# Tuning a nanobody against a KaiB domain-containing protein

The target, a bacterial KaiB domain-containing protein: MENVESYEPVQALASNDHWEFKLYVAGHTDRSIKAFENLKKVCEEYLREQYNIEVIDLLENPQIAKQDQIIALPTLVRKLPTPFKKIIGDLSNKEKILVGLEIHKVYTNQGGDQL

The starting binder, a 126-residue nanobody: EVQLVESGGGVVQPGGSLRLSCAASGFTLSVYAMYWYRQAAGIERELIASIIGDTNTKYVDSVKGRFTISRDNSENTMYLQMNSLRAEDTGLYYCARPIDNDDDDDDDPSKRQYYWGQGTLVTVSS

Computed backbone of the complex, before any changes:
Amino acid sequence: MENVESYEPVQALASNDHWEFKLYVAGHTDRSIKAFENLKKVCEEYLREQYNIEVIDLLENPQIAKQDQIIALPTLVRKLPTPFKKIIGDLSNKEKILVGLEIHKVYTNQGGDQL
Amino acid sequence: EVQLVESGGGVVQPGGSLRLSCAASGFTLSVYAMYWYRQAAGIERELIASIIGDTNTKYVDSVKGRFTISRDNSENTMYLQMNSLRAEDTGLYYCARPIDNDDDDDDDPSKRQYYWGQGTLVTVSS
Repeated sequence: MENVESYEPVQALASNDHWEFKLYVAGHTDRSIKAFENLKKVCEEYLREQYNIEVIDLLENPQIAKQDQIIALPTLVRKLPTPFKKIIGDLSNKEKILVGLEIHKVYTNQGGDQL
Repeated sequence: EVQLVESGGGVVQPGGSLRLSCAASGFTLSVYAMYWYRQAAGIERELIASIIGDTNTKYVDSVKGRFTISRDNSENTMYLQMNSLRAEDTGLYYCARPIDNDDDDDDDPSKRQYYWGQGTLVTVSS
């Protein structure tokens, strides 16, 4: 199973500048909702229509947890750009998301510029 | 300011259909999980449907197979298609959006605060 229907037309930017995420959840819990909202906000601010988020509910498809090696929920996996990156949790720390996903508006670690 | 405006309610006979709309303003609807609740007279509000992203949907058993939640991000509007309506579906229908809460890792939806619309009335009677 793969997320290739997310072949979204990359707007004016050409083919290689799009991001693909899978967000694995266990139903619509508060943590799952927070994870989606936090991810979507980051994507809207920094990736401007150049991304796709697929939400995968492991209560409905529990076999996927083994196939995709998901051991905790919620879990975010960046599929594109490669290599894959995983972040576990509700994604409440925006700076850790930006660094962990290597989004190119990277903040410095000097403390005064981490917006 | 965040606003949600429901519409599309009305009087319908059993077995009929209605489509409710929830027009959102003051925020981008696609960023948030969205909910439909209903409230019959003398009863607490009941969560009936929720949607995360464009296609990850959940329903309570009493409406599963009859109701479909969806959204149109270009219109910033969420919908509830209600088919095969029954008398027990009569009530005031609300859409809801969670209020941002960055400090909690609590996964209990009953503790989360929501913005609510004013509701749209659905009456199923012969």

The target site includes a helix bearing D30, I33, F36, E37 and K41, the preceding loop with H28, and a strand with V55 and D57. Numbering runs sequentially along each chain, not by an antibody scheme. Every structure and effect on binding described here comes from computation, not experiment.

All mutations are in the binder, whose recognition loops are CDR1, CDR2 and CDR3. Each candidate is compared with its parent, the best design so far.

## 1. N56M

Which is predicted to bind more strongly, the CDR2 mutant N56M or the starting design?

Result: The starting design. Methionine replaces a polar amide with a longer, nonpolar chain, but neither design can be placed reliably on the target, so contacts cannot explain the loss.

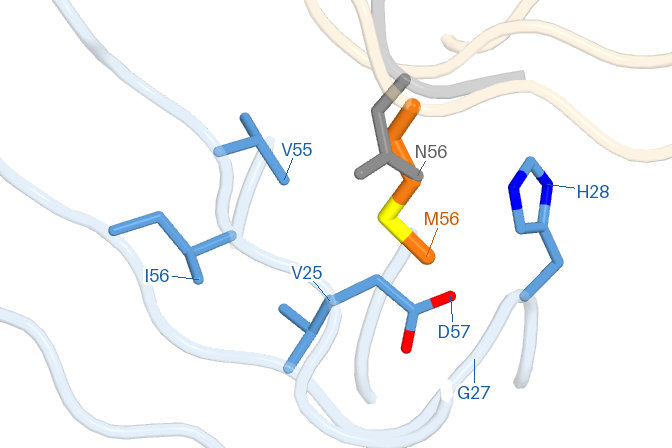
N56M is shown with the old side chain gray, the new one orange, and target residues including H28, V55 and D57 blue. In every panel, a dashed line is a polar contact in that particular model; the description keeps to bonds found in a majority of the models.

## 2. N56D and N101S

Is it true that N56D, with N101S in CDR3, weakens binding?

Result: Yes, as modelled. One mutation adds negative charge and the other shortens a polar side chain. The binding geometry remains uncertain, and neither can be blamed alone.

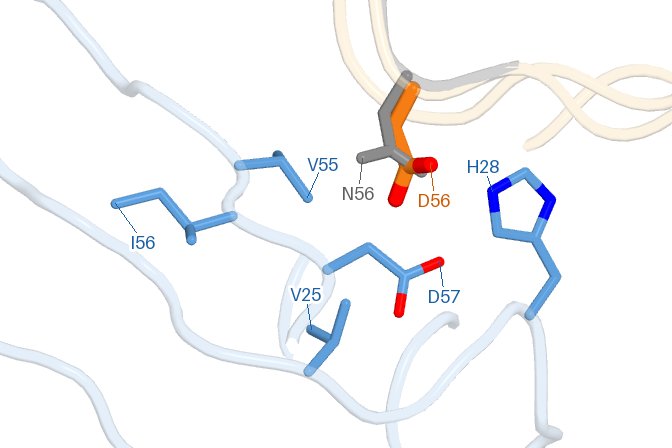
N56D is shown near target H28, V55 and D57.

## 3. D100E and R112Y

Would D100E and R112Y, both in CDR3, help or hurt?

Result: They are predicted to hurt. An acidic side chain lengthens and a positive charge gives way to an aromatic ring, with no dependable structure to show which matters.

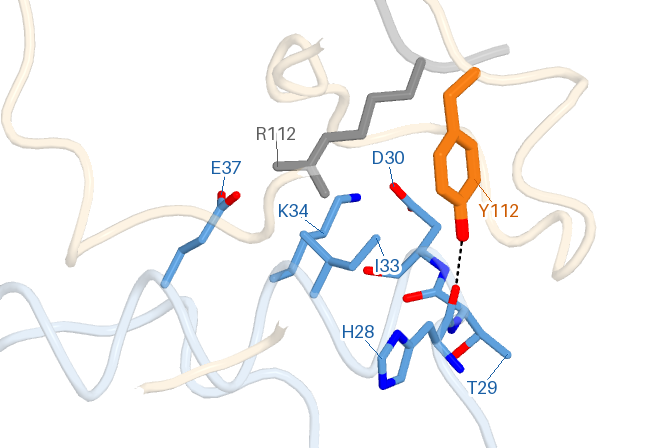
R112Y is shown near target H28, D30 and I33.

## 4. Y35L and R112Y

What is the expected effect of pairing Y35L in CDR1 with R112Y?

Result: Binding is expected to diminish. Position 35 loses its ring as 112 gains one, and placement stays unresolved. R112Y appears in both this loss and the previous one, but never alone.

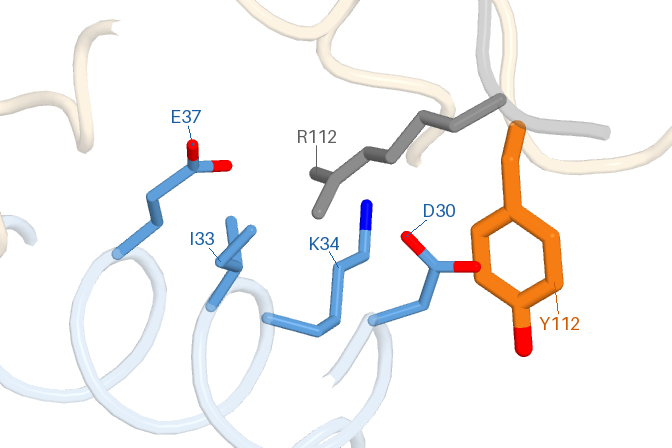
R112Y appears with target D30, I33, K34 and E37.

## 5. Y114D

How does Y114D in CDR3 rank against the parent?

Result: They look equivalent in the prediction, so the parent stays. Trading a ring for a small acid leaves the binder without a settled position.

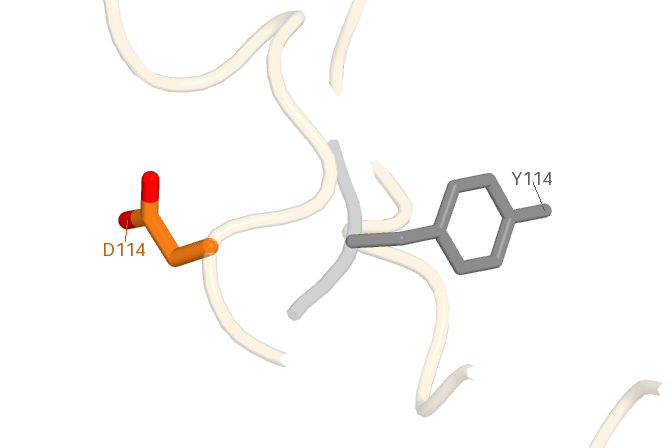
Y114D is shown with the old binder laid onto the new pose and no target residue close enough to draw.

## 6. N56T and Q113K

A colleague suspects that N56T, with Q113K in CDR3, weakens binding. Does the prediction agree?

Result: It does. The pair introduces a branched, hydroxyl-bearing side chain and a positive charge, but offers no trustworthy contacts to interpret.

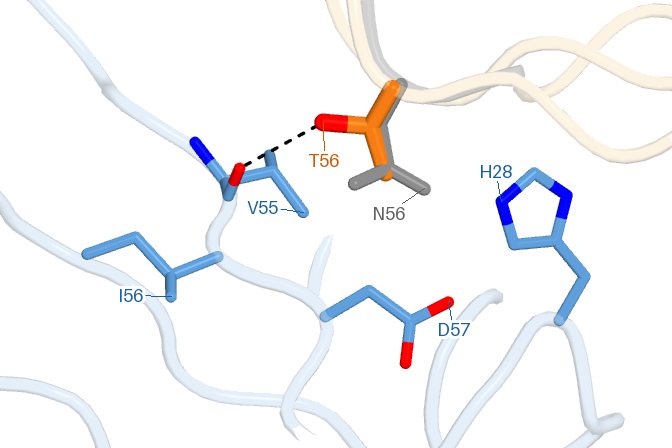
N56T is shown near target H28, V55 and D57.

## 7. N56T and N101S

Would N56T help or hurt alongside N101S?

Result: The pair hurts predicted binding. Both amides become hydroxyl-bearing side chains, and the geometry is still uncertain. Threonine's own effect remains unknown.

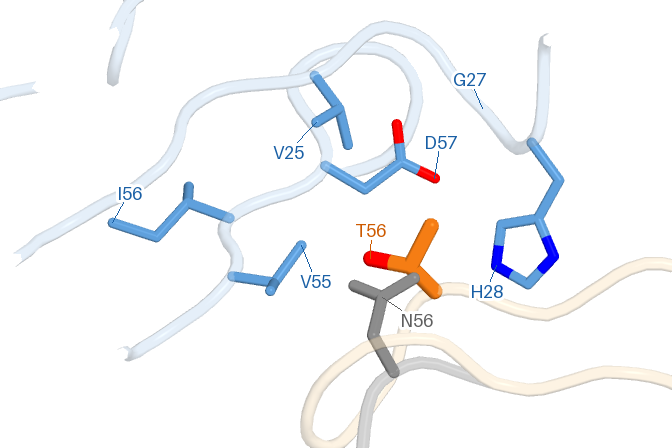
N56T appears with target G27, H28 and V55.

## 8. N56S

What should we expect from N56S?

Result: Stronger predicted binding, making this the new parent. The binder now adopts a well-defined position. Its S56 hydrogen-bonds to target H28 through both backbone and side chain, and rests against target V55.

A small, unbranched polar residue plausibly fits where methionine is too long. Aspartate's charge and threonine's methyl may also fit poorly, though both come only with other mutations.

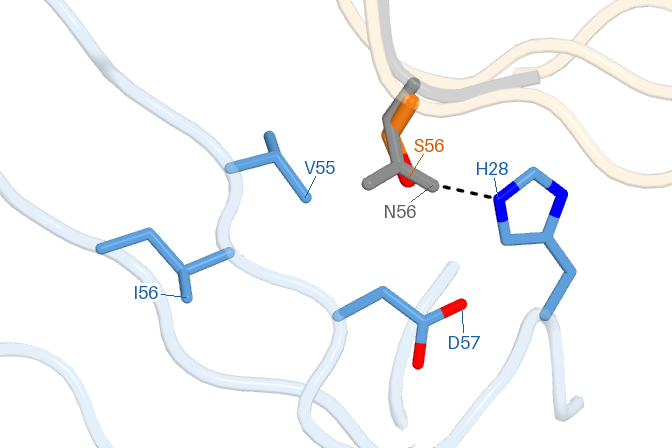
N56S is shown near target H28, V55 and D57.

## 9. S50Y and I52L

Which binds more strongly, the parent or a candidate with S50Y and I52L in CDR2?

Result: The parent, by a wide predicted margin. Its S50 hydrogen-bonds to target H28, while its I52 lies against target H28, I33 and F36. The candidate loses any reliable placement. A bulky tyrosine, a differently branched leucine, or both may spoil a close fit.

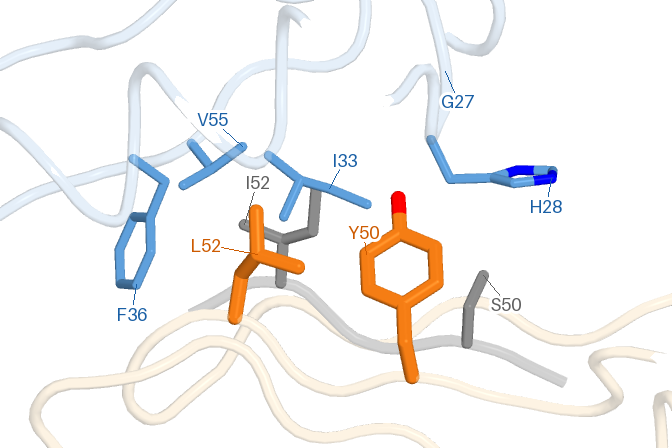
S50Y and I52L appear with target H28, I33 and F36.

## 10. N101T

Is it true that N101T binds more poorly than the parent?

Result: No, predicted binding is comparable, and the parent stays. Binder N101 has no consistent target contact, and threonine only grazes target K34, so little seems at stake.

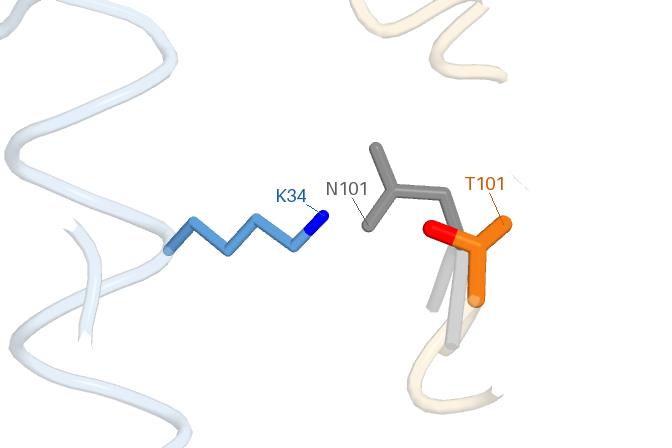
N101T is shown near target K34.

## 11. S50P and I51Q

Would S50P and I51Q in CDR2 help or hurt?

Result: They hurt greatly in the prediction. The parent's S50 hydrogen-bonds to target H28 and its I51 brushes that residue, whereas the candidate has no dependable binding position. Proline removes the hydroxyl and constrains the backbone, while glutamine makes a hydrophobic position polar. Either could disturb CDR2.

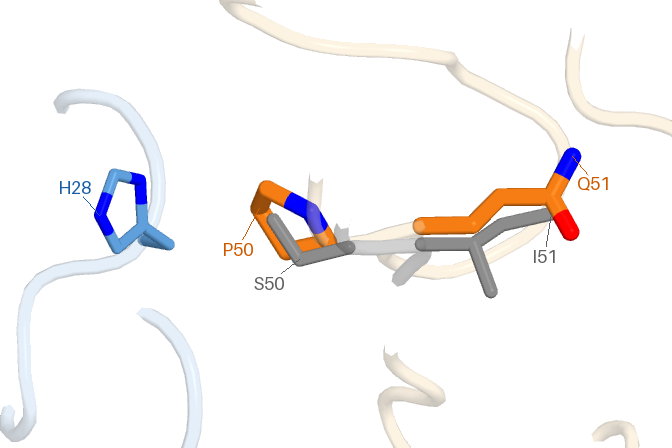
S50P and I51Q appear with target H28.

## 12. Y35F and P109E

What is the expected effect of Y35F in CDR1 with P109E in CDR3?

Result: Binding is expected to improve, and both mutations are carried forward. Binder Y35 only skims target I33, but F35 packs against it. E109 lightly touches target T29 and D30, where proline grazed only D30. Binder I52 also gains contact with target S32 and V55, and binder R112 with target I33.

Dropping the hydroxyl may suit the nonpolar neighbor, although neither mutation is tested alone.

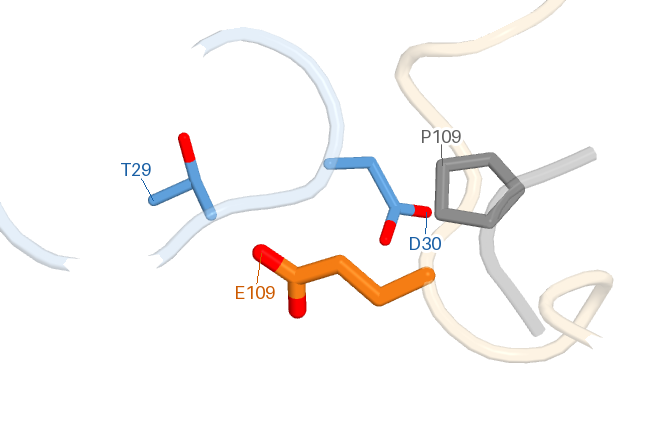
P109E is shown near target T29 and D30.

## 13. G53F

How does G53F in CDR2 rank against the parent?

Result: The parent is predicted to bind more strongly. Its glycine just reaches target F36 and V55, while phenylalanine presses against both, plus target V25, S32 and I33. However, the binder shifts: its S50 loses the hydrogen bond to target H28, and its F35 and I52 lose packing with target I33 and S32, respectively. Local gains apparently cost more elsewhere.

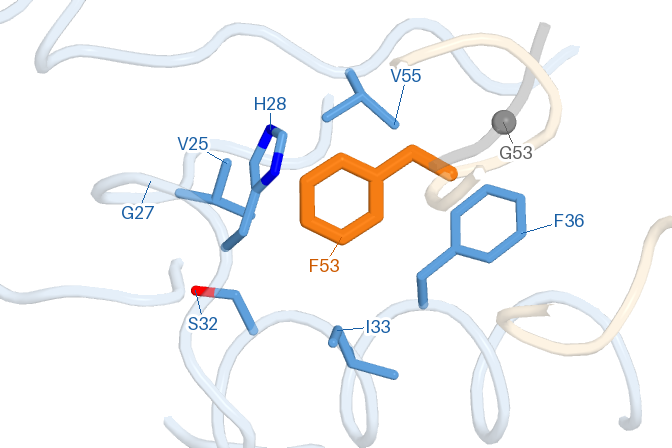
G53F appears with target V25, S32, I33, F36 and V55.

## 14. I51L

A colleague expects I51L in CDR2 to weaken binding. Is that so?

Result: Yes, according to the prediction. Both side chains make only glancing contact with target H28, so the contacts do not explain the loss.

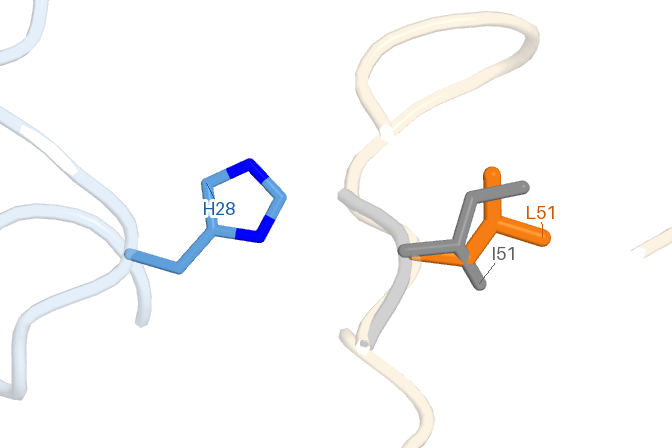
I51L is shown near target H28.

## 15. G53D

Would G53D help or hurt?

Result: It is predicted to hurt severely. Aspartate sits against target F36 and V55, which glycine hardly reached. Binder A33 gains a backbone hydrogen bond to target E37, but binder I52 loses packing with target S32 and V55, as does binder R112 with target I33.

Both replacements for glycine suggest that room is scarce, and a charge against nonpolar residues probably adds a penalty.

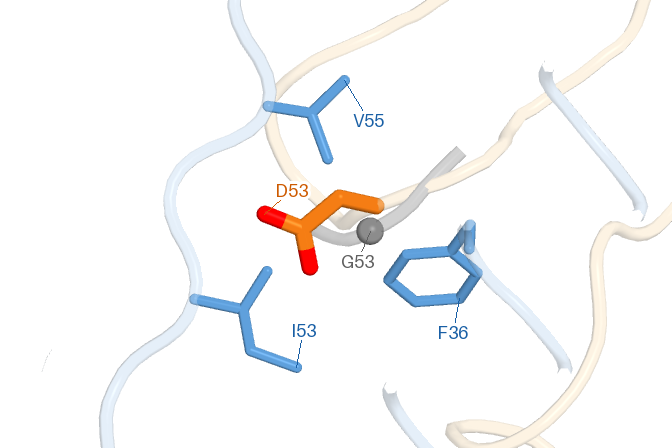
G53D appears with target F36, I53 and V55.

## 16. P98L

What effect should P98L in CDR3 have?

Result: It is expected to enhance binding, and it joins the parent. Leucine packs against target I33, which proline only brushed, probably covering this hydrophobic residue better. Binder A33 gains a backbone hydrogen bond to target E37, and binder R112 a hydrogen bond to the backbone of target H28. In exchange, binder I52 and R112 give up packing with target S32 and I33, respectively.

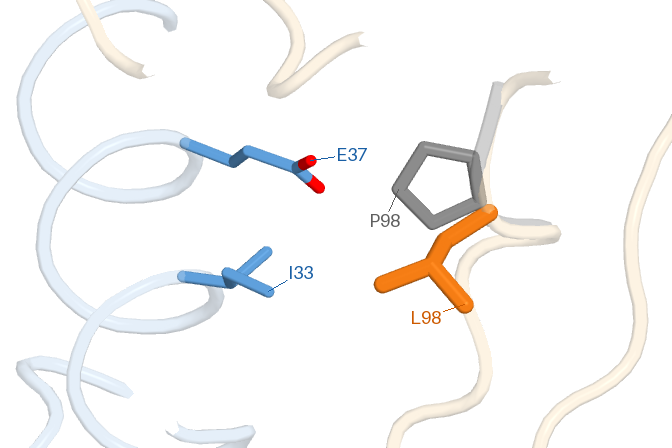
P98L is shown near target I33 and E37.

## 17. R112T

Which binds more strongly, R112T or the parent?

Result: The parent, as modelled. Its arginine lies against target D30, forms a salt bridge with it, and reaches the backbone of target H28. Threonine offers only a hydrogen bond to D30, suggesting that length and positive charge are useful here.

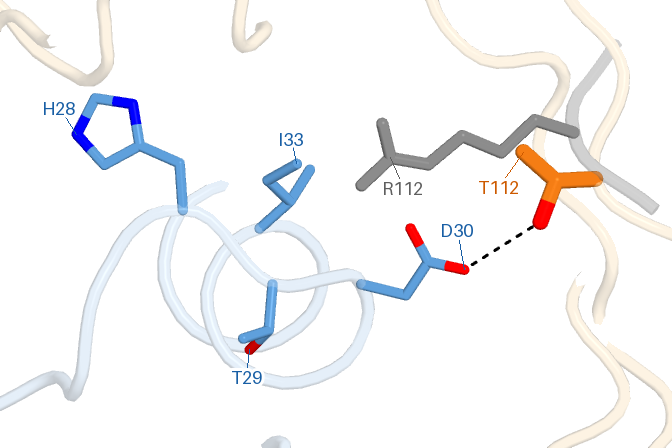
R112T appears with target H28, T29, D30 and I33.

## 18. Q113E

Is it true that Q113E in CDR3 weakens binding?

Result: No, computed binding is comparable, and the parent stays. Neither the amide nor the acid makes lasting contact with the target, which may be why the charge is tolerated.

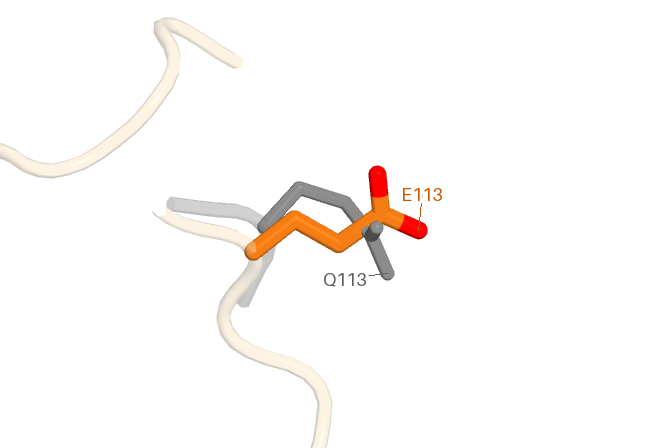
Q113E is shown with no target residue close enough to draw.

## The resulting design

The best design carries Y35F, N56S, P98L and P109E. It is predicted to bind far better than the start, with a confidently modelled interface.

Its sequence: EVQLVESGGGVVQPGGSLRLSCAASGFTLSVYAMFWYRQAAGIERELIASIIGDTSTKYVDSVKGRFTISRDNSENTMYLQMNSLRAEDTGLYYCARLIDNDDDDDDDESKRQYYWGQGTLVTVSS

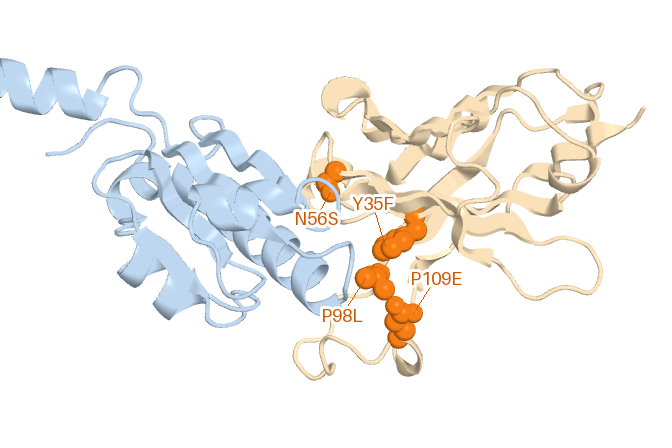
The final complex shows the target in pale blue and the binder in pale orange, with side chains that differ from the start as orange spheres.

## What this target wants

Around target H28, the predictions favor small hydrogen-bonding residues, binder S50 and S56. Around target I33, they favor a nonpolar cover of binder A33, F35, I52 and L98, with I52 also reaching target F36 and the A33 backbone bonding to target E37. Binder V31 and Y32 extend the packing along the helix to target K41.

Complementary charges complete the modelled interface: binder R112 pairs with target D30, binder K58 with target D57 and E60, and binder D100 with target K41. Of these, only R112 is tested alone.

The predictions favor keeping binder G53, I51 and R112, and are indifferent to the single mutations tried at 101, 113 and 114. They argue against methionine at 56, the paired changes across 50 to 52, and bulk or especially negative charge at 53.